# A nanobody against a Fic family protein

The target is a Fic family protein from Pseudomonadaceae, possibly a single domain of it.

Target sequence: MRRMTGEHATPELMAFTGRSNRSKFREQVLAPLLALGLVETTIPDKPTSSKQRYRLTAAGRALQAEQGAAQD

Starting nanobody: QLQLVESGGGLVQAGGSMRLSCAASGSIRGYVNGWHRQAPGKQRELVAAIAGSRTYYDDSVKGRFTISRDNTKNTVYLQMNSLKVEDTAVYYCARTNLFNLYDQYWGQGTQVTVSS

Co-folded model of the target and the binder:
């Protein structure tokens, strides 16, 4: 299974989730992660750029580790 | 198979209150939980989200809506106060696994209708 381990472009993240619709992917998958500060953009001055890349924040990595440990 | 079942929707007068519930058939601890809504002819939009001690609210609902959860009952709540006609939508809950992004579940939706 694929998971976030570094910087990822939108098409790569869509492949991880099996999504083919970019608008639905952003609204249904990315939006909560960005809003909660679990994921951040790496090109912050162009938030909707097609070249935008994403990575876990420290908070996201902490939650991901906690979830993995709880799930074993 | 994880299931999410929304309840608590219905018809309410503007200025009224309503509490939505999202009961999960499995654990919600450690996941990202969100409430989204979709009005007719519009895109589904994020309303509120919760993960650990972090919460988020869309500007259109901030101060009126409160997201919470009870990990022992595997239930996520959305308390909606001071409801407006523009809050009319189908409300969906979601659980997202940040460890494994394809592991996301949605409820079937519950209709909220705010009459003037």
């Amino acid at each position: 299974m694929r998971r976030m381990t570094g910087e990822h472009a939108t098409p790569e993240l869509m492949a991880f989730t099996g999504r083919s619709n970019r608008s639905k992917f952003r609204e249904q998958v990315l939006a909560p992660l960005l809003a909660l500060g679990l994921v951040e953009t790496t090109i912050p001055d162009k938030p909707t750029s097609s070249k935008q890349r994403y990575r876990l924040t420290a908070a996201g990595r902490a939650l991901q580790a906690e979830q993995g440990a709880a799930q074993d | 198979q994880l299931q999410l079942v929304e309840s608590g929707g219905g018809l309410v007068q503007a200025g009224g209150s309503m509490r939505l519930s999202c009961a999960a058939s499995g654990s919600i601890r450690g996941y990202v939980n969100g409430w989204h809504r979709q009005a007719p002819g519009k895109q589904r939009e994020l309303v509120a989200a919760i993960a650990g001690s972090r919460t988020y609210y869309d500007d259109s609902v901030k101060g009126r809506f409160t997201i919470s959860r009870d990990n022992t009952k595997n239930t996520v709540y959305l308390q909606m106060n001071s409801l407006k006609v523009e809050d009319t939508a189908v409300y969906y809950c979601a659980r997202t696994n940040l460890f494994n992004l394809y592991d996301q579940y949605w409820g079937q939706g519950t209709q909220v209708t705010v009459s003037s």

Every structure and binding outcome here is computed, and none comes from experiment. Numbering runs sequentially along each chain, not by an antibody scheme, and residues belong to the nanobody unless marked as the target's.

The starting design lies against a largely helical surface. In CDR3, L98 occupies a hydrophobic patch formed by target L33, L38, L56 and G60, while F99, L101 and Y102 reach the target's N-terminal region. CDR1 meets target L33 and Q67, CDR2 gathers around target L36, and framework L46 and W106 rest on the helix carrying target Q28 and P32.

Each mutant is made from, and compared with, the best design so far, called the template.

## A51->G/N100->T

This pair makes the predicted interaction neither stronger nor weaker. Position 51 in CDR2 and position 100 in CDR3 only graze the target before and after, so little seems to be at stake in this template.

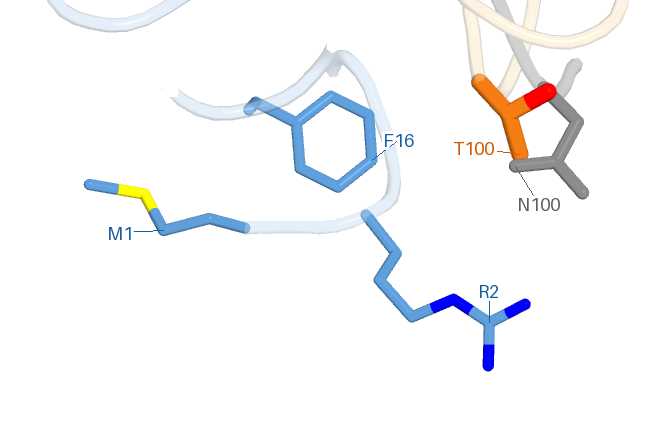
N100->T near target M1, R2 and F16, with the old side chain gray, the new one orange and target residues blue. The close-ups each come from a single predicted structure, whose polar contacts are dashed; a bond that most other predictions lack is treated as absent in the text.

## G30->H/F99->E

The outcome is a predicted gain in binding. In CDR1, H30 supplies a side chain where glycine has none, hydrogen bonding to target E66 and lying against target Q67. E99 replaces aromatic packing on target R3 with a salt bridge. This comparison alone cannot divide the credit, and both changes enter the template.

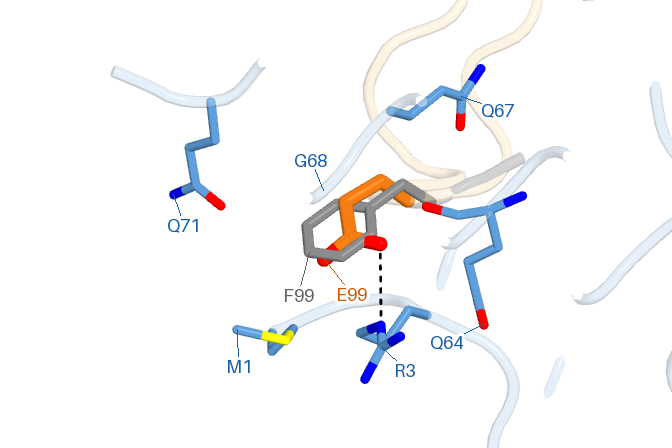
F99->E among target R3, Q64 and Q67.

## R54->Y/L98->I

This mutant is predicted to bind more loosely than the template. In CDR2, Y54 still meets target A59 but lacks arginine's packing on target L36 and its hydrogen bond to that backbone. I98 stays in the hydrophobic patch with a different shape. Either change could be responsible.

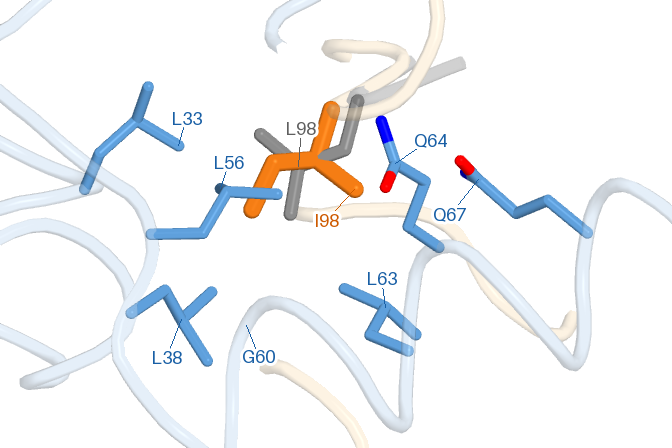
L98->I among target L33, L38, L56 and L63.

## E99->Y/L101->Y

In predicted binding, this pair matches the template. Y99 trades the salt bridge for broader packing, and Y101 hydrogen bonds to the backbone of target R3 instead of R2. Neighbouring Y102 loses its backbone bond to target F16, so gains and losses may cancel.

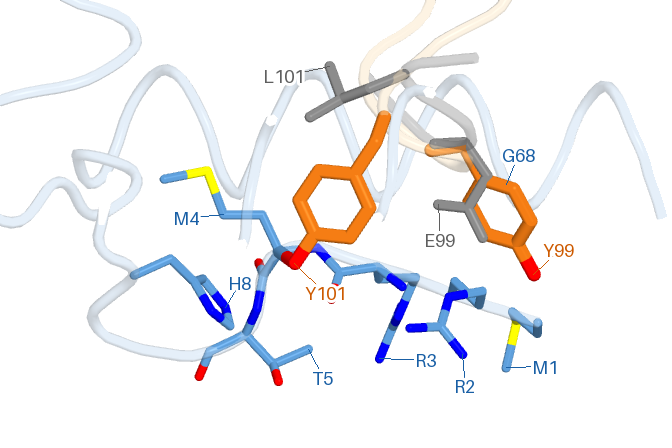
L101->Y and E99->Y beside target R2, R3, M4 and G68.

## N97->H/N100->W

These CDR3 changes are neutral for modelled binding. H97 rests on target Q67 as asparagine does, while W100 reaches target M4, L13, F16, T17 and V29. The nanobody shifts and loses contacts at V32, Q43 and L46, which may offset the added packing.

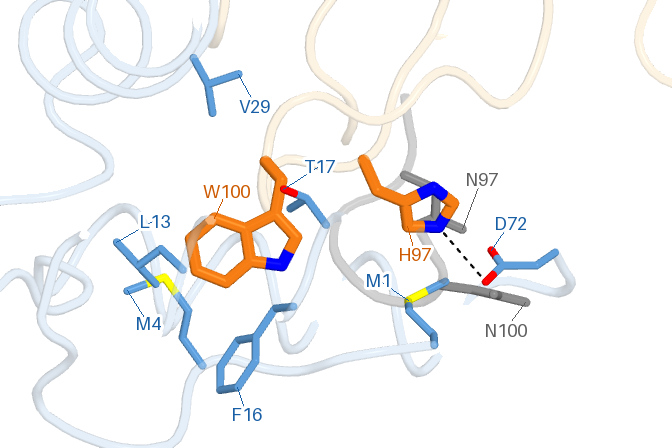
N100->W and N97->H with target M4, L13, F16 and V29, the old binder laid onto the new pose.

## T55->S/L98->F

Together these changes push predicted binding downward. Position 55 in CDR2 only brushes target L36 either way. F98 gains target Q64 but loses target L38, and H30 loses its hydrogen bond. The ring may fit the patch poorly, though its effect is not isolated.

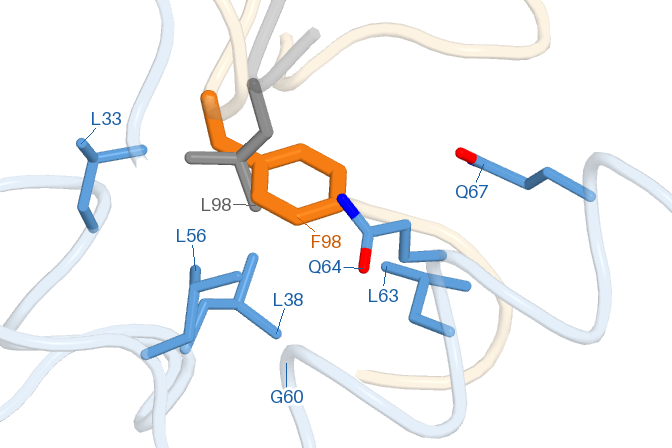
L98->F among target L33, L38, L63 and Q64.

## A49->L/Y102->H

Relative to the template, the predicted interaction is far weaker. No reliable binding arrangement emerges, so only the old contacts offer clues. A49 in CDR2 sits against target L36, where leucine may lack room. Y102 lies along target R2, T17 and G18, a fit histidine may not reproduce.

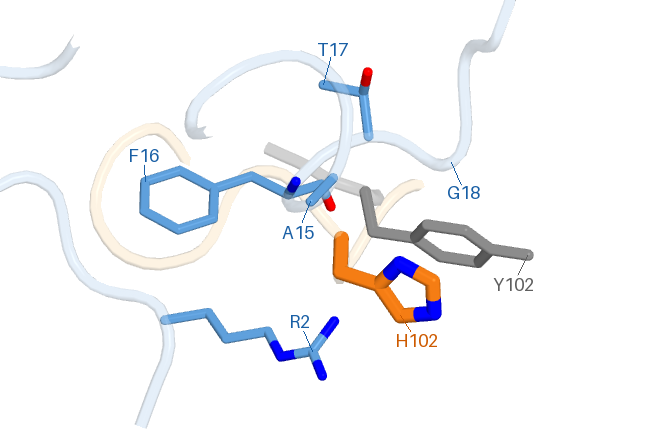
Y102->H near target R2, F16, T17 and G18.

## V32->Y/I50->A

The result is a loss of computed binding. In CDR1, Y32 keeps target L33 and adds target L36, while A49 loses that same leucine and position 50 loses its faint contact. Tyrosine may displace its neighbour, or the smaller A50 may support CDR2 less well.

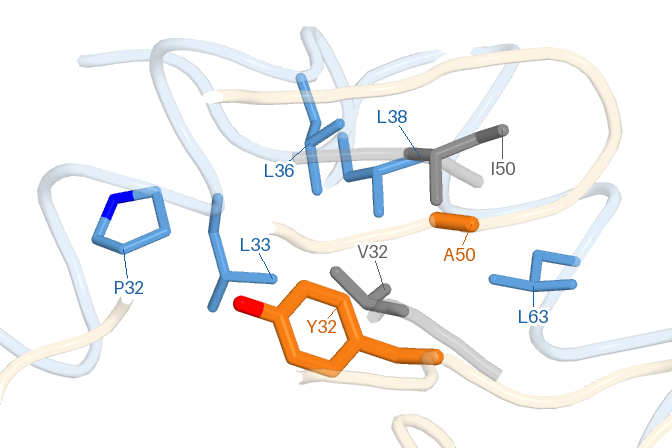
V32->Y and I50->A with target L33, L36 and L38.

## E99->F/Q104->N

Looser binding than the template's is expected here. F99 exchanges the salt bridge for packing on target R3, Q64, G68 and Q71. In CDR3, Q104 hydrogen bonds to target R19 and the backbone of target Q28. Asparagine, one methylene shorter, makes neither bond, plausibly for lack of reach.

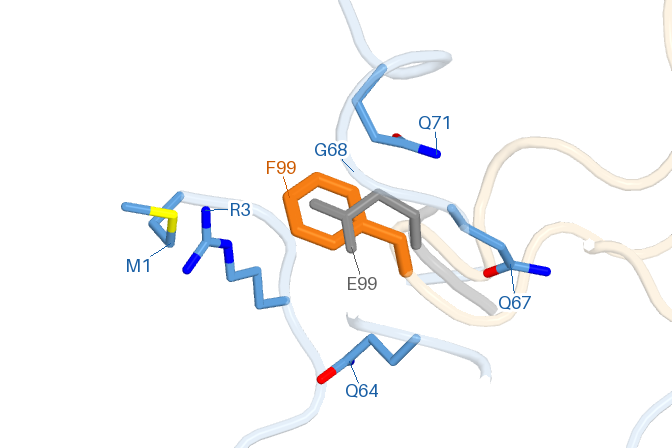
E99->F among target R3, Q64, G68 and Q71.

## N100->F

This mutant stands level with the template in the predictions. F100 adds packing on target M1 and R3, but L101 loses its backbone bond to target R2. The ring appears to rearrange contacts without net benefit.

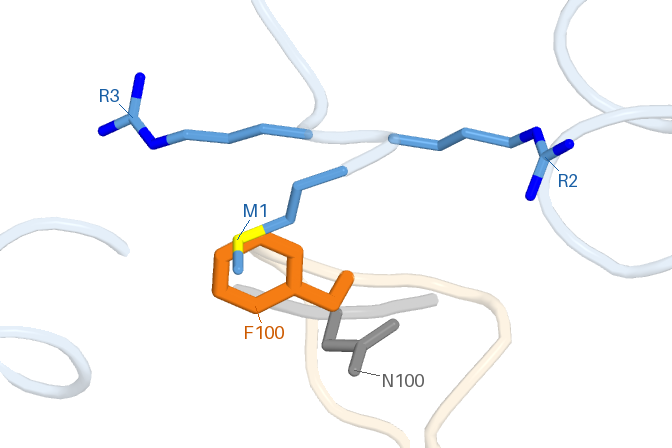
N100->F beside target M1, R2 and R3.

## A49->M/L98->V

These changes hurt predicted binding. M49 adds target P32 to its contacts, but the shorter V98 gives up target L33, L56 and G60. An underfilled patch is a likely cause, although crowding at position 49 could contribute.

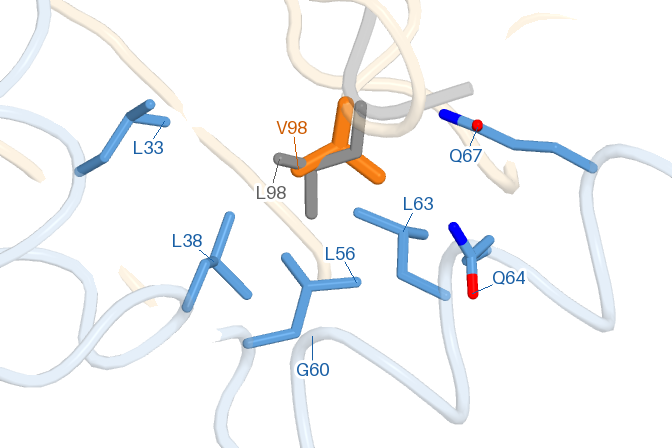
L98->V among target L33, L38, L56 and L63.

## H30->T/V32->D

This pair moves modelled binding downward. T30 retains target Q67 but loses the hydrogen bond and packing with target E66. D32 places a carboxylate against nonpolar target L33, where shedding water is probably costly.

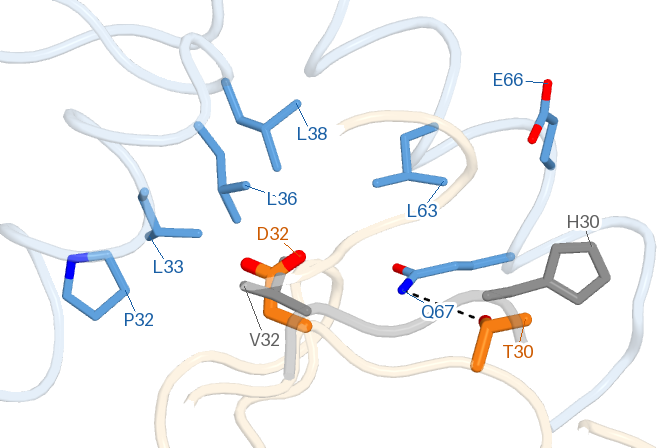
V32->D and H30->T with target L33, E66 and Q67.

## I50->Y

The change leaves the predicted interaction no stronger and no weaker. Both side chains merely skim target L36, suggesting that the added bulk lies outside the interface.

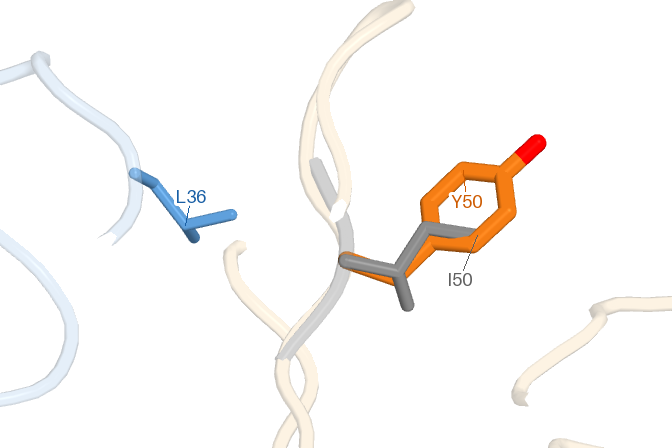
I50->Y near target L36.

## A51->L/R54->Y

The outcome is a large loss of predicted binding, and the nanobody can no longer be placed with confidence. A51 lies close to target L36, L38 and L63, where leucine may clash. Replacing R54 also removes the arginine that bonds to the target backbone. Both mutants carrying Y54 fare poorly, but neither isolates it.

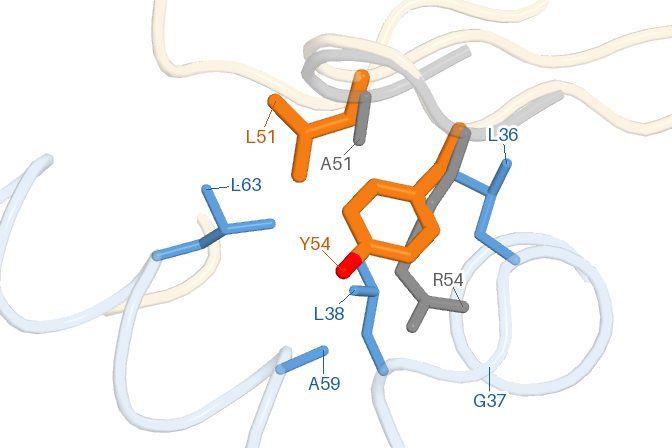
R54->Y and A51->L with target L36, L38, A59 and L63.

## E99->F

This mutant is predicted to bind more tightly and becomes the template. The restored phenylalanine spreads across target R3, Q64, Q67, G68 and Q71, and its backbone bonds to target Q67. That broad contact apparently outweighs the salt bridge.

The template now differs from the start only by G30->H, which therefore accounts for the earlier predicted gain. The comparison also points to Q104->N as the harmful half of E99->F/Q104->N.

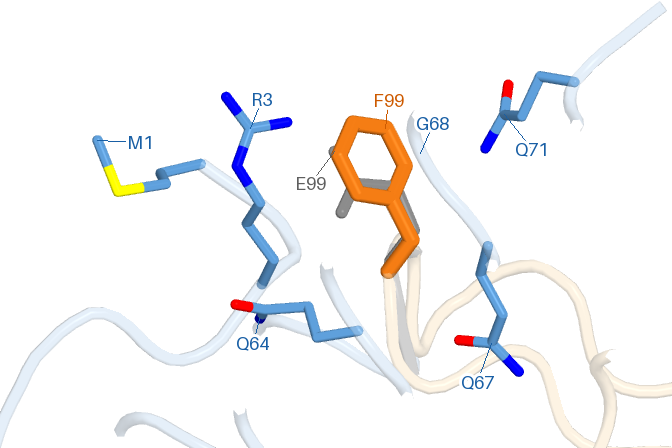
E99->F among target R3, Q67, G68 and Q71.

## A51->G/N100->T

On this template, the pair underperforms in the predictions. N100 now rests against target R2, whereas T100 hardly reaches it, and L101 and Y102 also lose contacts with that residue. G51 remains marginal. The same changes are neutral in the starting design, so their effect seems to depend on their surroundings.

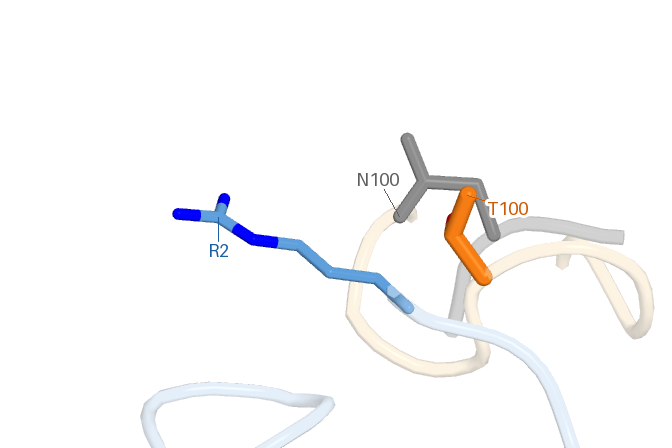
N100->T beside target R2.

## T96->L/N97->S

These CDR3 changes help predicted binding, and both join the template. The old residues scarcely engage the target. L96 now brings a nonpolar surface to target P32, and S97 hydrogen bonds to target Q67. Adjacent L98 regains target L38 and adds a backbone bond to target Q64, suggesting that the pair seats the loop better.

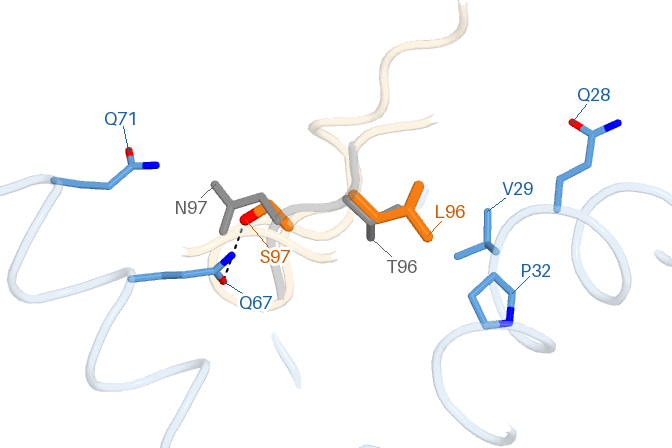
T96->L and N97->S with target P32, Q67 and Q71.

## S97->T/L98->I

This pair drives computed binding sharply downward. T97 touches target Q67 without the hydrogen bond, I98 loses target L38 and L56 along with both backbone bonds, and the nanobody shifts. Two adjacent side chains branched at the beta carbon may distort the loop.

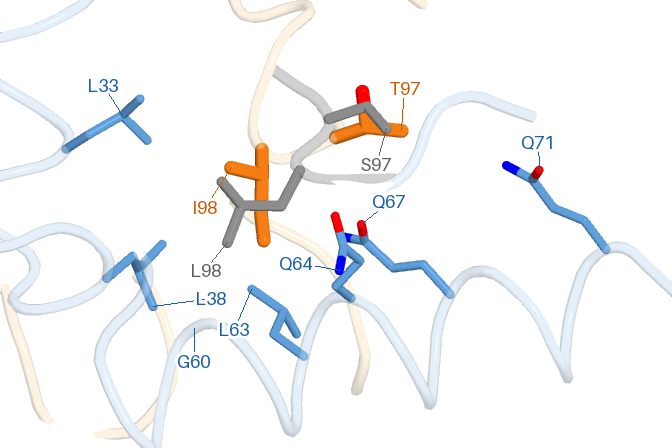
L98->I and S97->T with target L33, L38, Q64 and Q67.

## V32->I

This change makes the predicted interaction far weaker. V32 lightly borders the hydrophobic patch, whereas I32 presses on target L36, L38 and L63. Meanwhile S97 loses its bond to target Q67, and L98 its bond to target Q64. The extra carbon may unseat CDR3, although the contacts do not explain why the mutant with the larger Y32 suffers less on its own template.

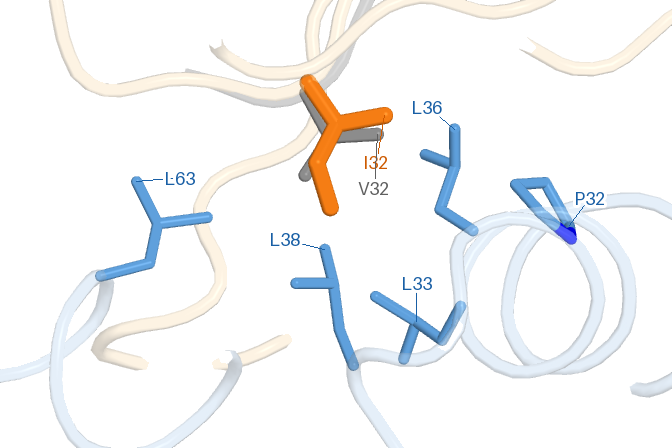
V32->I among target L36, L38 and L63.

## What the target wants from a binder

The best design carries G30->H/T96->L/N97->S. It is predicted to bind far better than the start, with a confidently modelled interface.

Final sequence: QLQLVESGGGLVQAGGSMRLSCAASGSIRHYVNGWHRQAPGKQRELVAAIAGSRTYYDDSVKGRFTISRDNTKNTVYLQMNSLKVEDTAVYYCARLSLFNLYDQYWGQGTQVTVSS

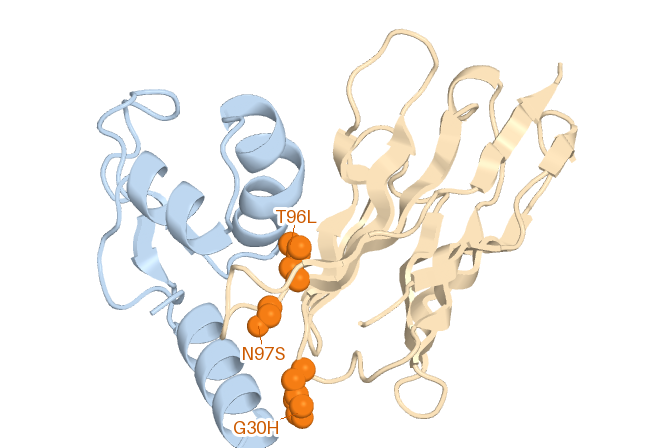
The whole final complex, with the target pale blue, the binder pale orange and side chains that differ from the start as orange spheres.

The predictions favor an interface centred on CDR3. Leucine at 98 fills the target's hydrophobic patch, and phenylalanine at 99 spans target R3 and the helix around target Q67. Leucine at 96 and serine at 97 are favored as a pair. Polar side chains with sufficient reach secure the edges: H30 to target E66, Q104 to target R19 and, less certainly, R54 to the backbone of target L36. L101 and Y102 add packing and backbone bonds.

The predictions argue against isoleucine at 32, glutamate in place of F99 and asparagine at 104. Mutants that replace L98, enlarge A49 or A51, or put tyrosine or aspartate at 32 also fare worse, though always with a second change present. Aromatic bulk at 50 or 100 brings no predicted gain. Around the leucine-rich patch, the models favor one well-fitted leucine with small neighbours that leave it room.